The target was a bacterial general stress protein with an FMN-binding split barrel domain.

Target sequence: MSPEELKKTILGFAASYAYSNLITIDSQGFPKSRMMENVALEEDLVFYFATFAASDKVAEIKAQPRVNVFLYRPDDHSSISVTGTADIVMDDDVRRAKWKEQWSGFWKQGYTDPGFALIRITPKKIMYLDYAAHQKEVLEL

Starting minibinder sequence: MATKEEVKEMLEEVDWVFKEGFPTDDPAVKRARENLKDAVREVGEGKRDLKTYNRSRFMLYSEAQ

The two are predicted to dock like this:
């Protein structure tokens, strides 16, 4: 599979699911995971998640940025594992670009609300497992 | 349209999430908690659309982690 074909496959996979599993590392070095609501994945393969700025996962990412994002498709047992780094985005231009109006109940001041944070996942490596085809594909970035 | 029982459950959900996932004595956390409870009350009063609130309501559970 060419890198461009693999990229299109990853975009299509991510677009079919509303949630991703975000894995962070806590202050004791243990992995912690939780489901996050997806923001549409774009061609740069950078994932974004909305969260409360005061949450533990924000503090964990600030302390050490290495993360994983994992998606599993039960229909065919295929999966995507994204290894990368996370950072916390409070920039108004980026928050405006990713804002969803349905979040207005969560953050009363909209995308400028100091409690509204974006987690940005910059991928280093994306592994696609096609279980039915017995294939593993890796995109290095 | 949210029932009175649904609004009560939604308020309890907000309280549970903020108790489990946040330092409850932080003034910014207290403000966020009360703002979200106000949004839930607005749903109960018909001032905020229930479907719109529900689209991202599951996100609250991720905040308890």
């Amino acid at each position: 599979m060419s890198p461009e074909e693999l990229k299109k496959t990853i975009l299509g996979f991510a677009a079919s699911y509303a949630y991703s599993n975000l894995i962070t590392i806590d202050s004791q070095g243990f992995p912690k995971s939780r489901m996050m609501e997806n923001v549409a994945l774009e061609e740069d393969l950078v994932f974004y998640f909305a969260t409360f700025a005061a949450s533990d996962k924000v503090a964990e990412i600030k302390a050490q940025p290495r993360v994983n994002v994992f998606l599993y498709r039960p229909d065919d047992h295929s999966s995507i594992s994204v290894t990368g780094t996370a950072d916390i985005v409070m920039d108004d231009d980026v928050r405006r670009a990713k804002w969803k109006e349905q979040w207005s109940g969560f953050w009363k001041q909209g995308y400028t609300d100091p409690g509204f944070a974006l987690i940005r996942i910059t991928p280093k490596k994306i592994m696609y497992l096609d279980y039915a085809a017995h294939q593993k594909e890796v995109l290095e970035l | 349209m949210a029932t009175k029982e649904e609004v009560k459950e939604m308020l309890e959900e907000v309280d549970w999430v903020f108790k489990e996932g946040f330092p409850t004595d932080d003034p910014a956390v207290k403000r966020a908690r009360e703002n979200l409870k106000d949004a839930v009350r607005e749903v109960g009063e018909g001032k905020r659309d229930l479907k719109t609130y529900n689209r991202s309501r599951f996100m609250l559970y991720s905040e308890a982690q």

All structures and changes in binding described here were predicted by computation, and none was confirmed by measurement.

## Mutant 1: positions 39 and 56

The binder received leucine in place of Ala39 and asparagine in place of Ser56. Ala39 had rested against target Gly105, while Ser56 had hydrogen-bonded to target Glu37, Gln102 and Trp103 and touched Phe106. With both substitutions, the binder was predicted to hold the target more firmly, and this mutant became the parent.

Leu39 only grazed Gly105. Asn56 bonded to the Gln102 backbone and still touched Phe106. Binder Phe18 also reached Phe106, and binder Pro23 and Asp26 met target Ala54. This rearranged packing may have helped, but neither substitution could be credited alone.

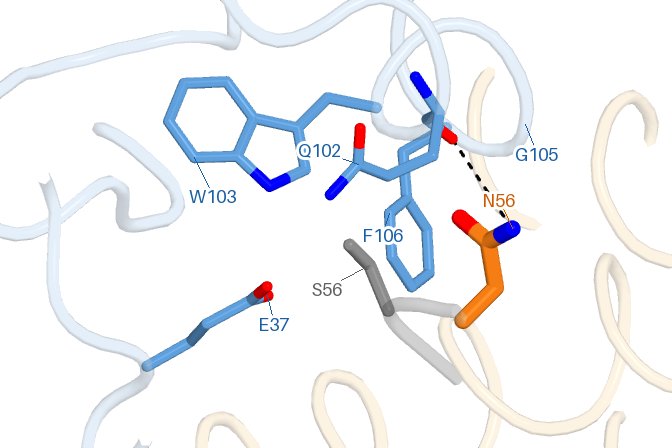
Asparagine in place of Ser56 near target Gln102, Trp103 and Phe106, with the old side chain gray, the new one orange and target residues blue. In every panel, a dashed line is a polar contact in that particular model; some don't hold up in repeat predictions, and the text doesn't count them.

## Mutant 2: position 55

Lysine was put in place of binder Arg55, which had lightly brushed target Gln102. The substitution pushed predicted binding upward and was carried forward. Lys55 kept the positive charge and the same marginal contact, so the contacts did not explain the gain.

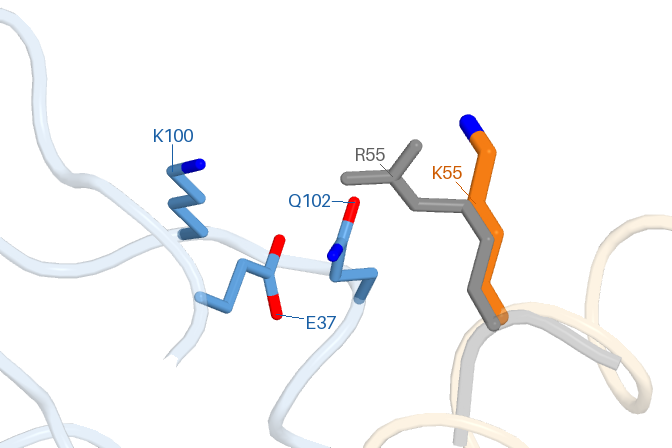
Lysine in place of Arg55, with target Glu37, Lys100 and Gln102.

## Mutant 3: position 36

Phenylalanine was put in place of binder Leu36, which had packed against target Phe106 and shared a backbone hydrogen bond with Gly105. In our computational screen, this was predicted to weaken binding sharply, and the parent was retained.

Phe36 still touched Phe106, but the backbone bond disappeared, as did the contacts of binder Phe18 and Ala32 with Phe106. In these surroundings, the larger ring may have disturbed the seating of the second helix.

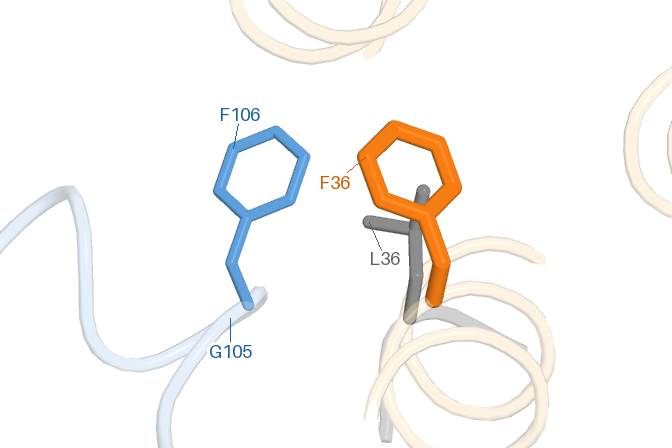
Phenylalanine in place of Leu36, with target Gly105 and Phe106.

## Mutant 4: position 60

Methionine was put in place of binder Leu60, which had lain against target Phe106. Benchmarked against the parent, the mutant ranked higher for predicted binding and succeeded it.

Met60 kept that contact, while neighboring Met59 lost touch with target Trp103. A flexible, unbranched side chain may have fitted the ring more comfortably, although no added contact showed this.

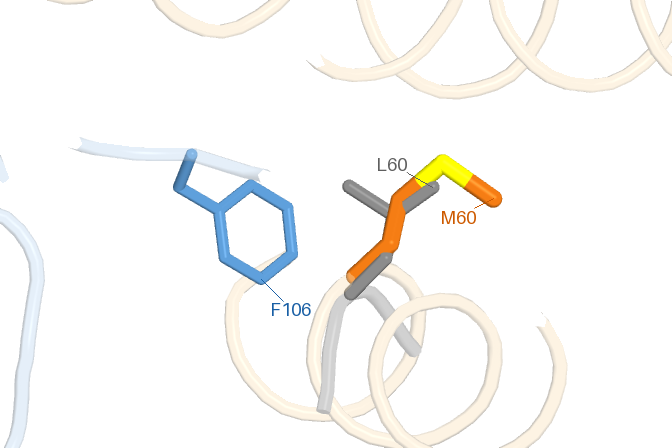
Methionine in place of Leu60, with target Phe106.

## Mutant 5: position 36

Phenylalanine in place of Leu36 was tested in the Met60 parent, where the leucine still engaged target Gly105 and Phe106. With this substitution, the modelled binder held the target much less firmly, and it was discarded. The Gly105 bond and the packing of binder Phe18 and Ala32 against Phe106 were again lost, suggesting that Met60 had not eased the ring's fit.

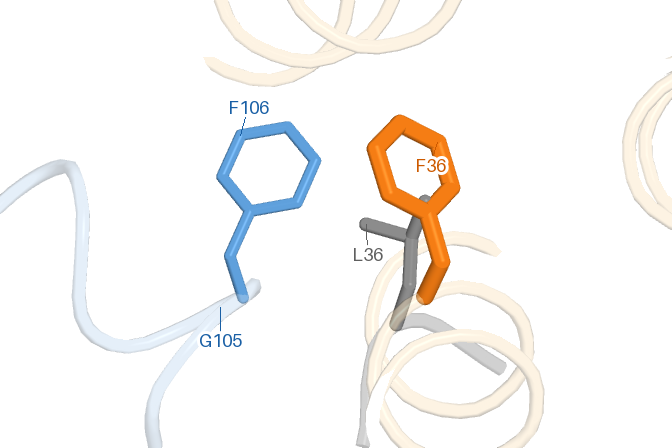
Phenylalanine in place of Leu36, beside target Gly105 and Phe106.

## Mutant 6: positions 31 and 36

Phenylalanines were put in place of binder Arg31, which had formed a salt bridge with target Asp113, and Leu36, which had contacted Gly105 and Phe106. Together they drove predicted binding steeply downward and were dropped.

No reliable binding arrangement emerged, so new contacts could not be assigned. Removing the charge pair may have compounded the difficulty at position 36.

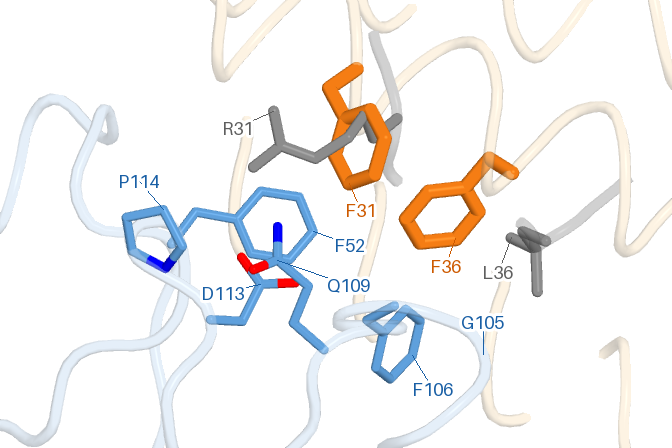
Phenylalanines in place of Arg31 and Leu36, with target Gly105, Phe106 and Asp113.

## Mutant 7: position 36

Tyrosine was put in place of binder Leu36, the partner of target Gly105 and Phe106. The screen predicted much weaker binding, and the parent stood. Tyr36 touched Phe106 but lacked the backbone bond to Gly105, again suggesting that an aromatic ring sat poorly in this parent.

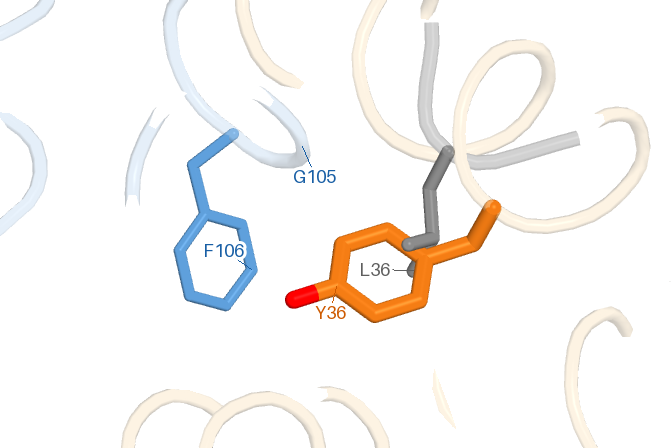
Tyrosine in place of Leu36, with target Gly105 and Phe106.

## Mutant 8: positions 29 and 36

The binder received isoleucine in place of Val29 and phenylalanine in place of Leu36. Val29 had only skimmed target Phe52 and Ala54, while Leu36 had engaged Gly105 and Phe106. Compared with the parent, this mutant ranked higher for predicted binding, and both substitutions were kept.

Ile29 packed against Phe52 and Ala54, Phe36 preserved the Gly105 bond and Phe106 contact, and binder Asn35 also reached Phe106. Because this mutant differed from mutant 5 only at position 29, isoleucine accounted for the reversal, perhaps by seating the helix so that the ring fitted. Whether Ile29 would do as well with Leu36 was not tested.

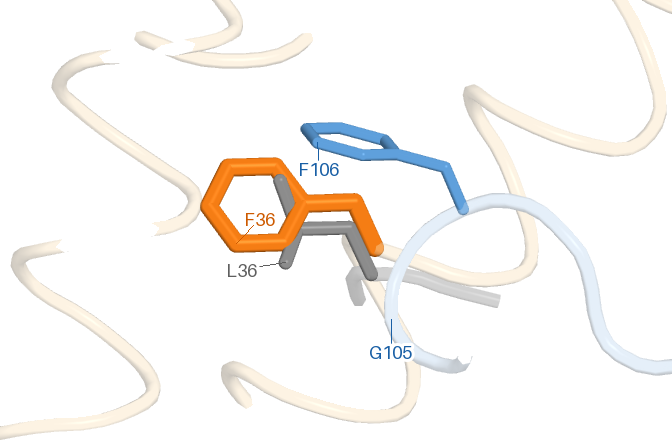
Phenylalanine in place of Leu36, next to target Gly105 and Phe106.

## Mutant 9: positions 18 and 29

Tyrosine was put in place of binder Phe18, which had packed against target Phe106, and methionine in place of Ile29, which had contacted Phe52 and Ala54. With this pair, the binder was expected to hold the target far less firmly, and neither was kept.

Met29 retained its partners, but Tyr18 only brushed Phe52 and Phe106, and the salt bridge from binder Asp38 to target Lys108 vanished. A hydroxyl in this nonpolar patch or the loss of isoleucine's branched shape could have been responsible.

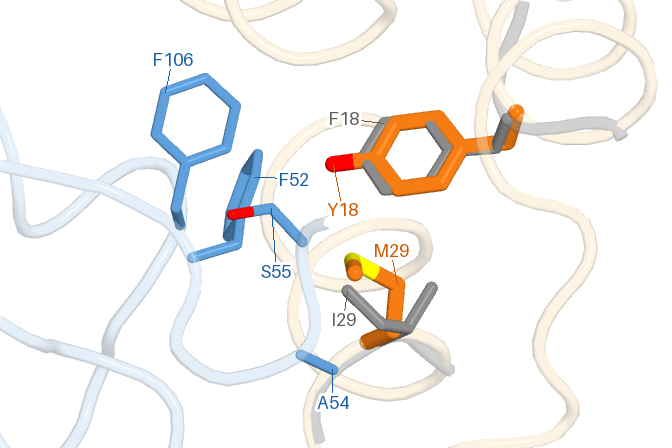
Tyrosine in place of Phe18 and methionine in place of Ile29, with target Phe52, Ala54 and Phe106.

## Mutant 10: position 23

Phenylalanine was put in place of binder Pro23, a loop residue resting on target Ala54. This pushed predicted binding downward, and proline was retained.

Phe23 packed against target Phe52 instead. Binder Phe22 lost its contact with that ring, and Phe18 moved to it from Phe106. The new side chain probably displaced existing packing, and the loop may also have needed proline's rigidity.

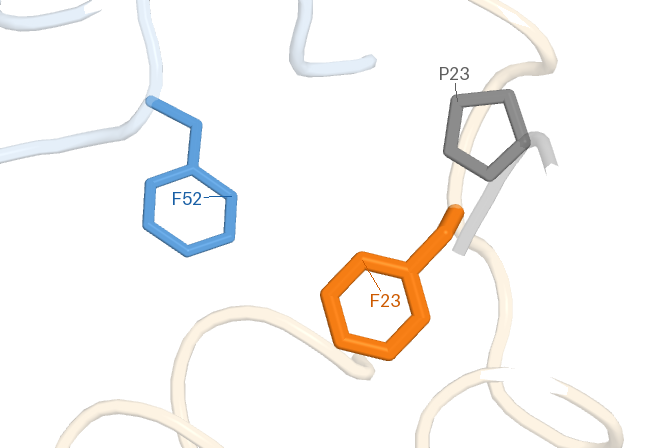
Phenylalanine in place of Pro23 near target Phe52, with the old binder overlaid on the new pose.

## Mutant 11: position 56

Valine was put in place of binder Asn56, which had bonded to the backbone of target Gln102 and touched Phe106. The screen predicted a large loss of binding, and the mutant was rejected.

Val56 touched both residues, but its nonpolar side chain could not supply the hydrogen bond. Binder Phe18, Pro23 and Ala32 also lost contacts, suggesting that the bond helped position the wider interface.

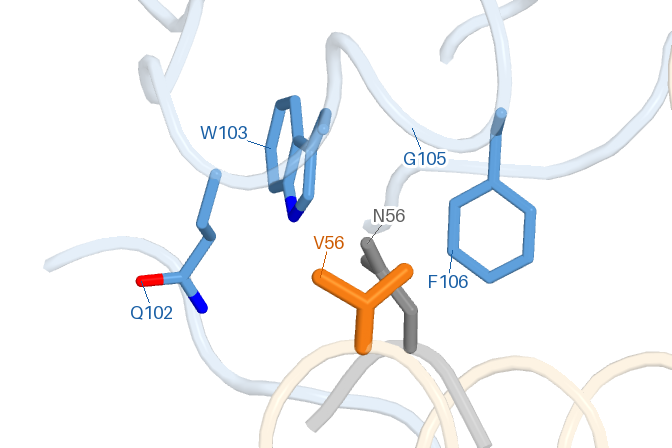
Valine in place of Asn56, with target Gln102, Trp103 and Phe106.

## Mutant 12: position 56

Isoleucine was put in place of binder Asn56, the partner of target Gln102 and Phe106. Against the parent, the mutant ranked far lower for predicted binding and was set aside. Ile56 contacted only Phe106, and the same surrounding packing was lost. Extra nonpolar bulk apparently could not replace the hydrogen bond, and branching near the backbone may also have strained the helix.

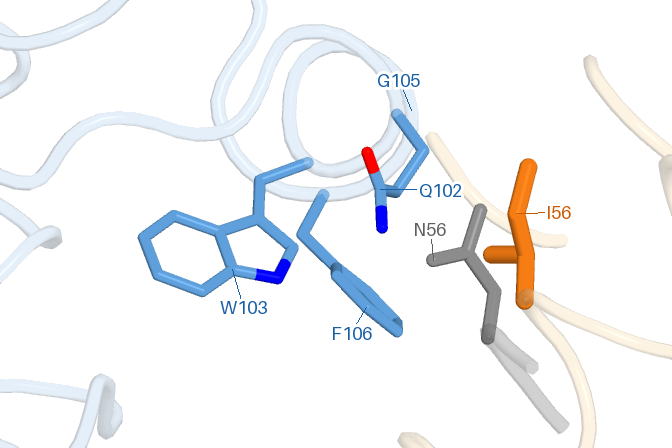
Isoleucine in place of Asn56, with target Gln102, Trp103 and Phe106.

## Mutant 13: positions 32 and 63

The binder received leucine in place of Ala32 and tyrosine in place of Glu63. Ala32 had touched target Phe52 and Phe106. Glu63 had packed against and hydrogen-bonded to target Thr51 and Phe52, the latter through its backbone, and formed a salt bridge with Lys57. With these substitutions, the modelled binder held the target much less firmly, and the parent remained.

Both new residues reached target Trp107, and Tyr63 bonded to target Glu37 and Trp103, but the binder shifted and the salt bridge was gone. Crowding, loss of charge or both may have outweighed the added contacts.

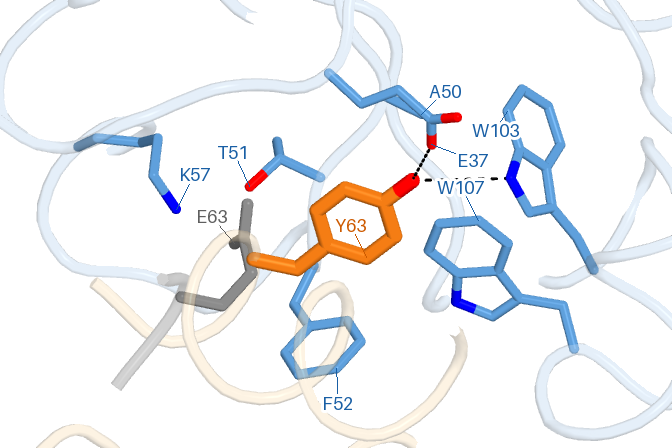
Tyrosine in place of Glu63, with target Glu37, Thr51, Phe52, Lys57, Trp103 and Trp107.

## Mutant 14: positions 55 and 63

Arginine was put in place of binder Lys55, which now packed against target Gln102, and isoleucine in place of Glu63, which had engaged Thr51, Phe52 and Lys57. The pair sent predicted binding sharply downward and was dropped.

Arg55 only skimmed target Tyr19 and Gln102. Ile63 packed among target Phe52, Phe106 and Trp107, but its only polar link was a backbone bond to Lys57. Losing the carboxylate probably mattered, though arginine had also been less favorable than lysine earlier.

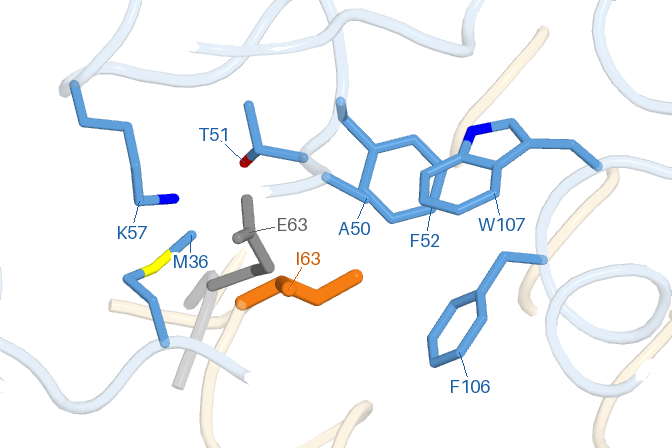
Isoleucine in place of Glu63, with target Thr51, Phe52, Lys57, Phe106 and Trp107.

## Mutant 15: position 63

Threonine alone was put in place of binder Glu63, the partner of target Thr51, Phe52 and Lys57. In the screen, it was predicted to weaken binding greatly, and glutamate stayed.

Thr63 touched Thr51 and Phe52 without bonding to them, and a backbone bond to Lys57 replaced the salt bridge. Consistent with the tyrosine and isoleucine mutants, the site appeared to need glutamate's reach and negative charge.

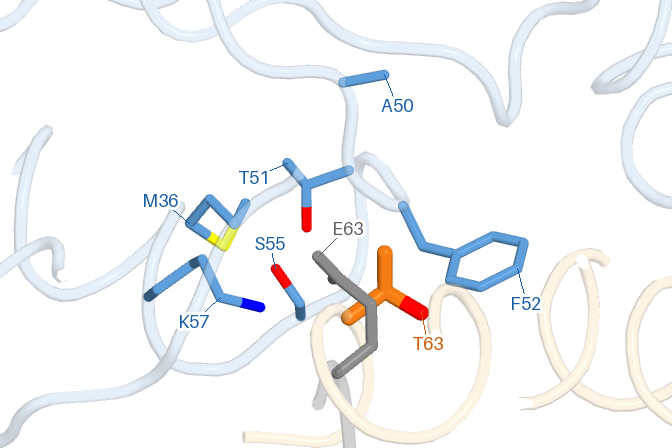
Threonine in place of Glu63, with target Thr51, Phe52 and Lys57.

## Mutant 16: positions 22 and 35

The binder received methionine in place of Phe22 and alanine in place of Asn35. Phe22 had packed against target Phe52, while Asn35 had bonded to the backbone of target Phe106 and touched both it and Lys108. Benchmarked against the parent, the mutant ranked far lower for predicted binding and was discarded.

Met22 made no lasting target contact, and Ala35 only grazed target Gly105, Phe106 and Lys108. The lost aromatic packing and hydrogen bond were both plausible causes and could not be separated.

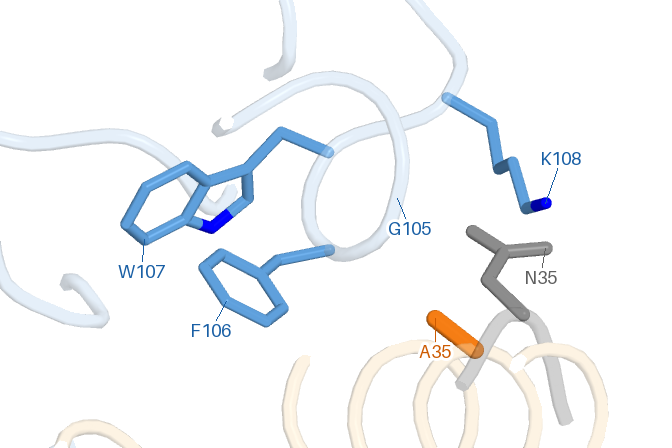
Alanine in place of Asn35, with target Gly105, Phe106, Trp107 and Lys108.

## Final design and target preferences

Mutant 8 was the best design overall, carrying Ile29, Phe36, Leu39, Lys55, Asn56 and Met60. Its predicted binding ranked far above that of the starting design, and its interface was modelled with confidence.

Final sequence: MATKEEVKEMLEEVDWVFKEGFPTDDPAIKRARENFKDLVREVGEGKRDLKTYNKNRFMMYSEAQ

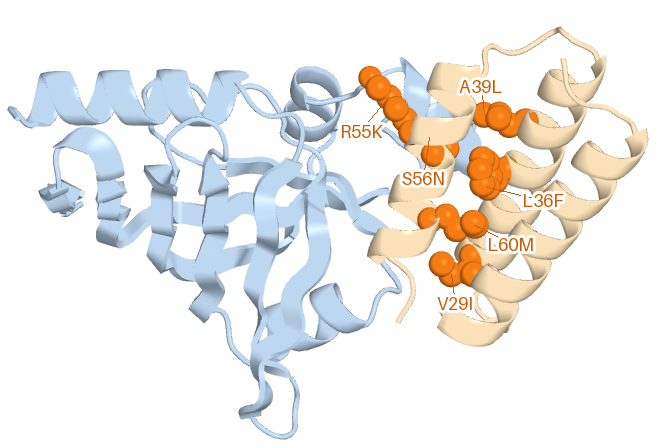
The final complex, with the target pale blue, the binder pale orange and side chains that differ from the start as orange spheres.

The predictions favored close nonpolar packing around target Phe106, supplied by binder Phe18, Ala32, Phe36, Met59 and Met60, and across target Phe52 and Ala54, covered by binder Phe22, Pro23 and Ile29. They also favored precisely placed polar groups: binder Asn56 at the target Gln102 backbone, and Glu63 at target Thr51, Phe52 and Lys57. Lysine was preferred to arginine at binder position 55. Binder Asn35 bonded to the Phe106 backbone and Asp38 paired with target Lys108, although neither was tested alone.

The predictions argued against branched nonpolar residues at binder position 56, loss of the negative charge at 63, phenylalanine at 23, and an aromatic ring at 36 without Ile29. Added bulk was favored only where the existing backbone bonds and charge pairs survived it.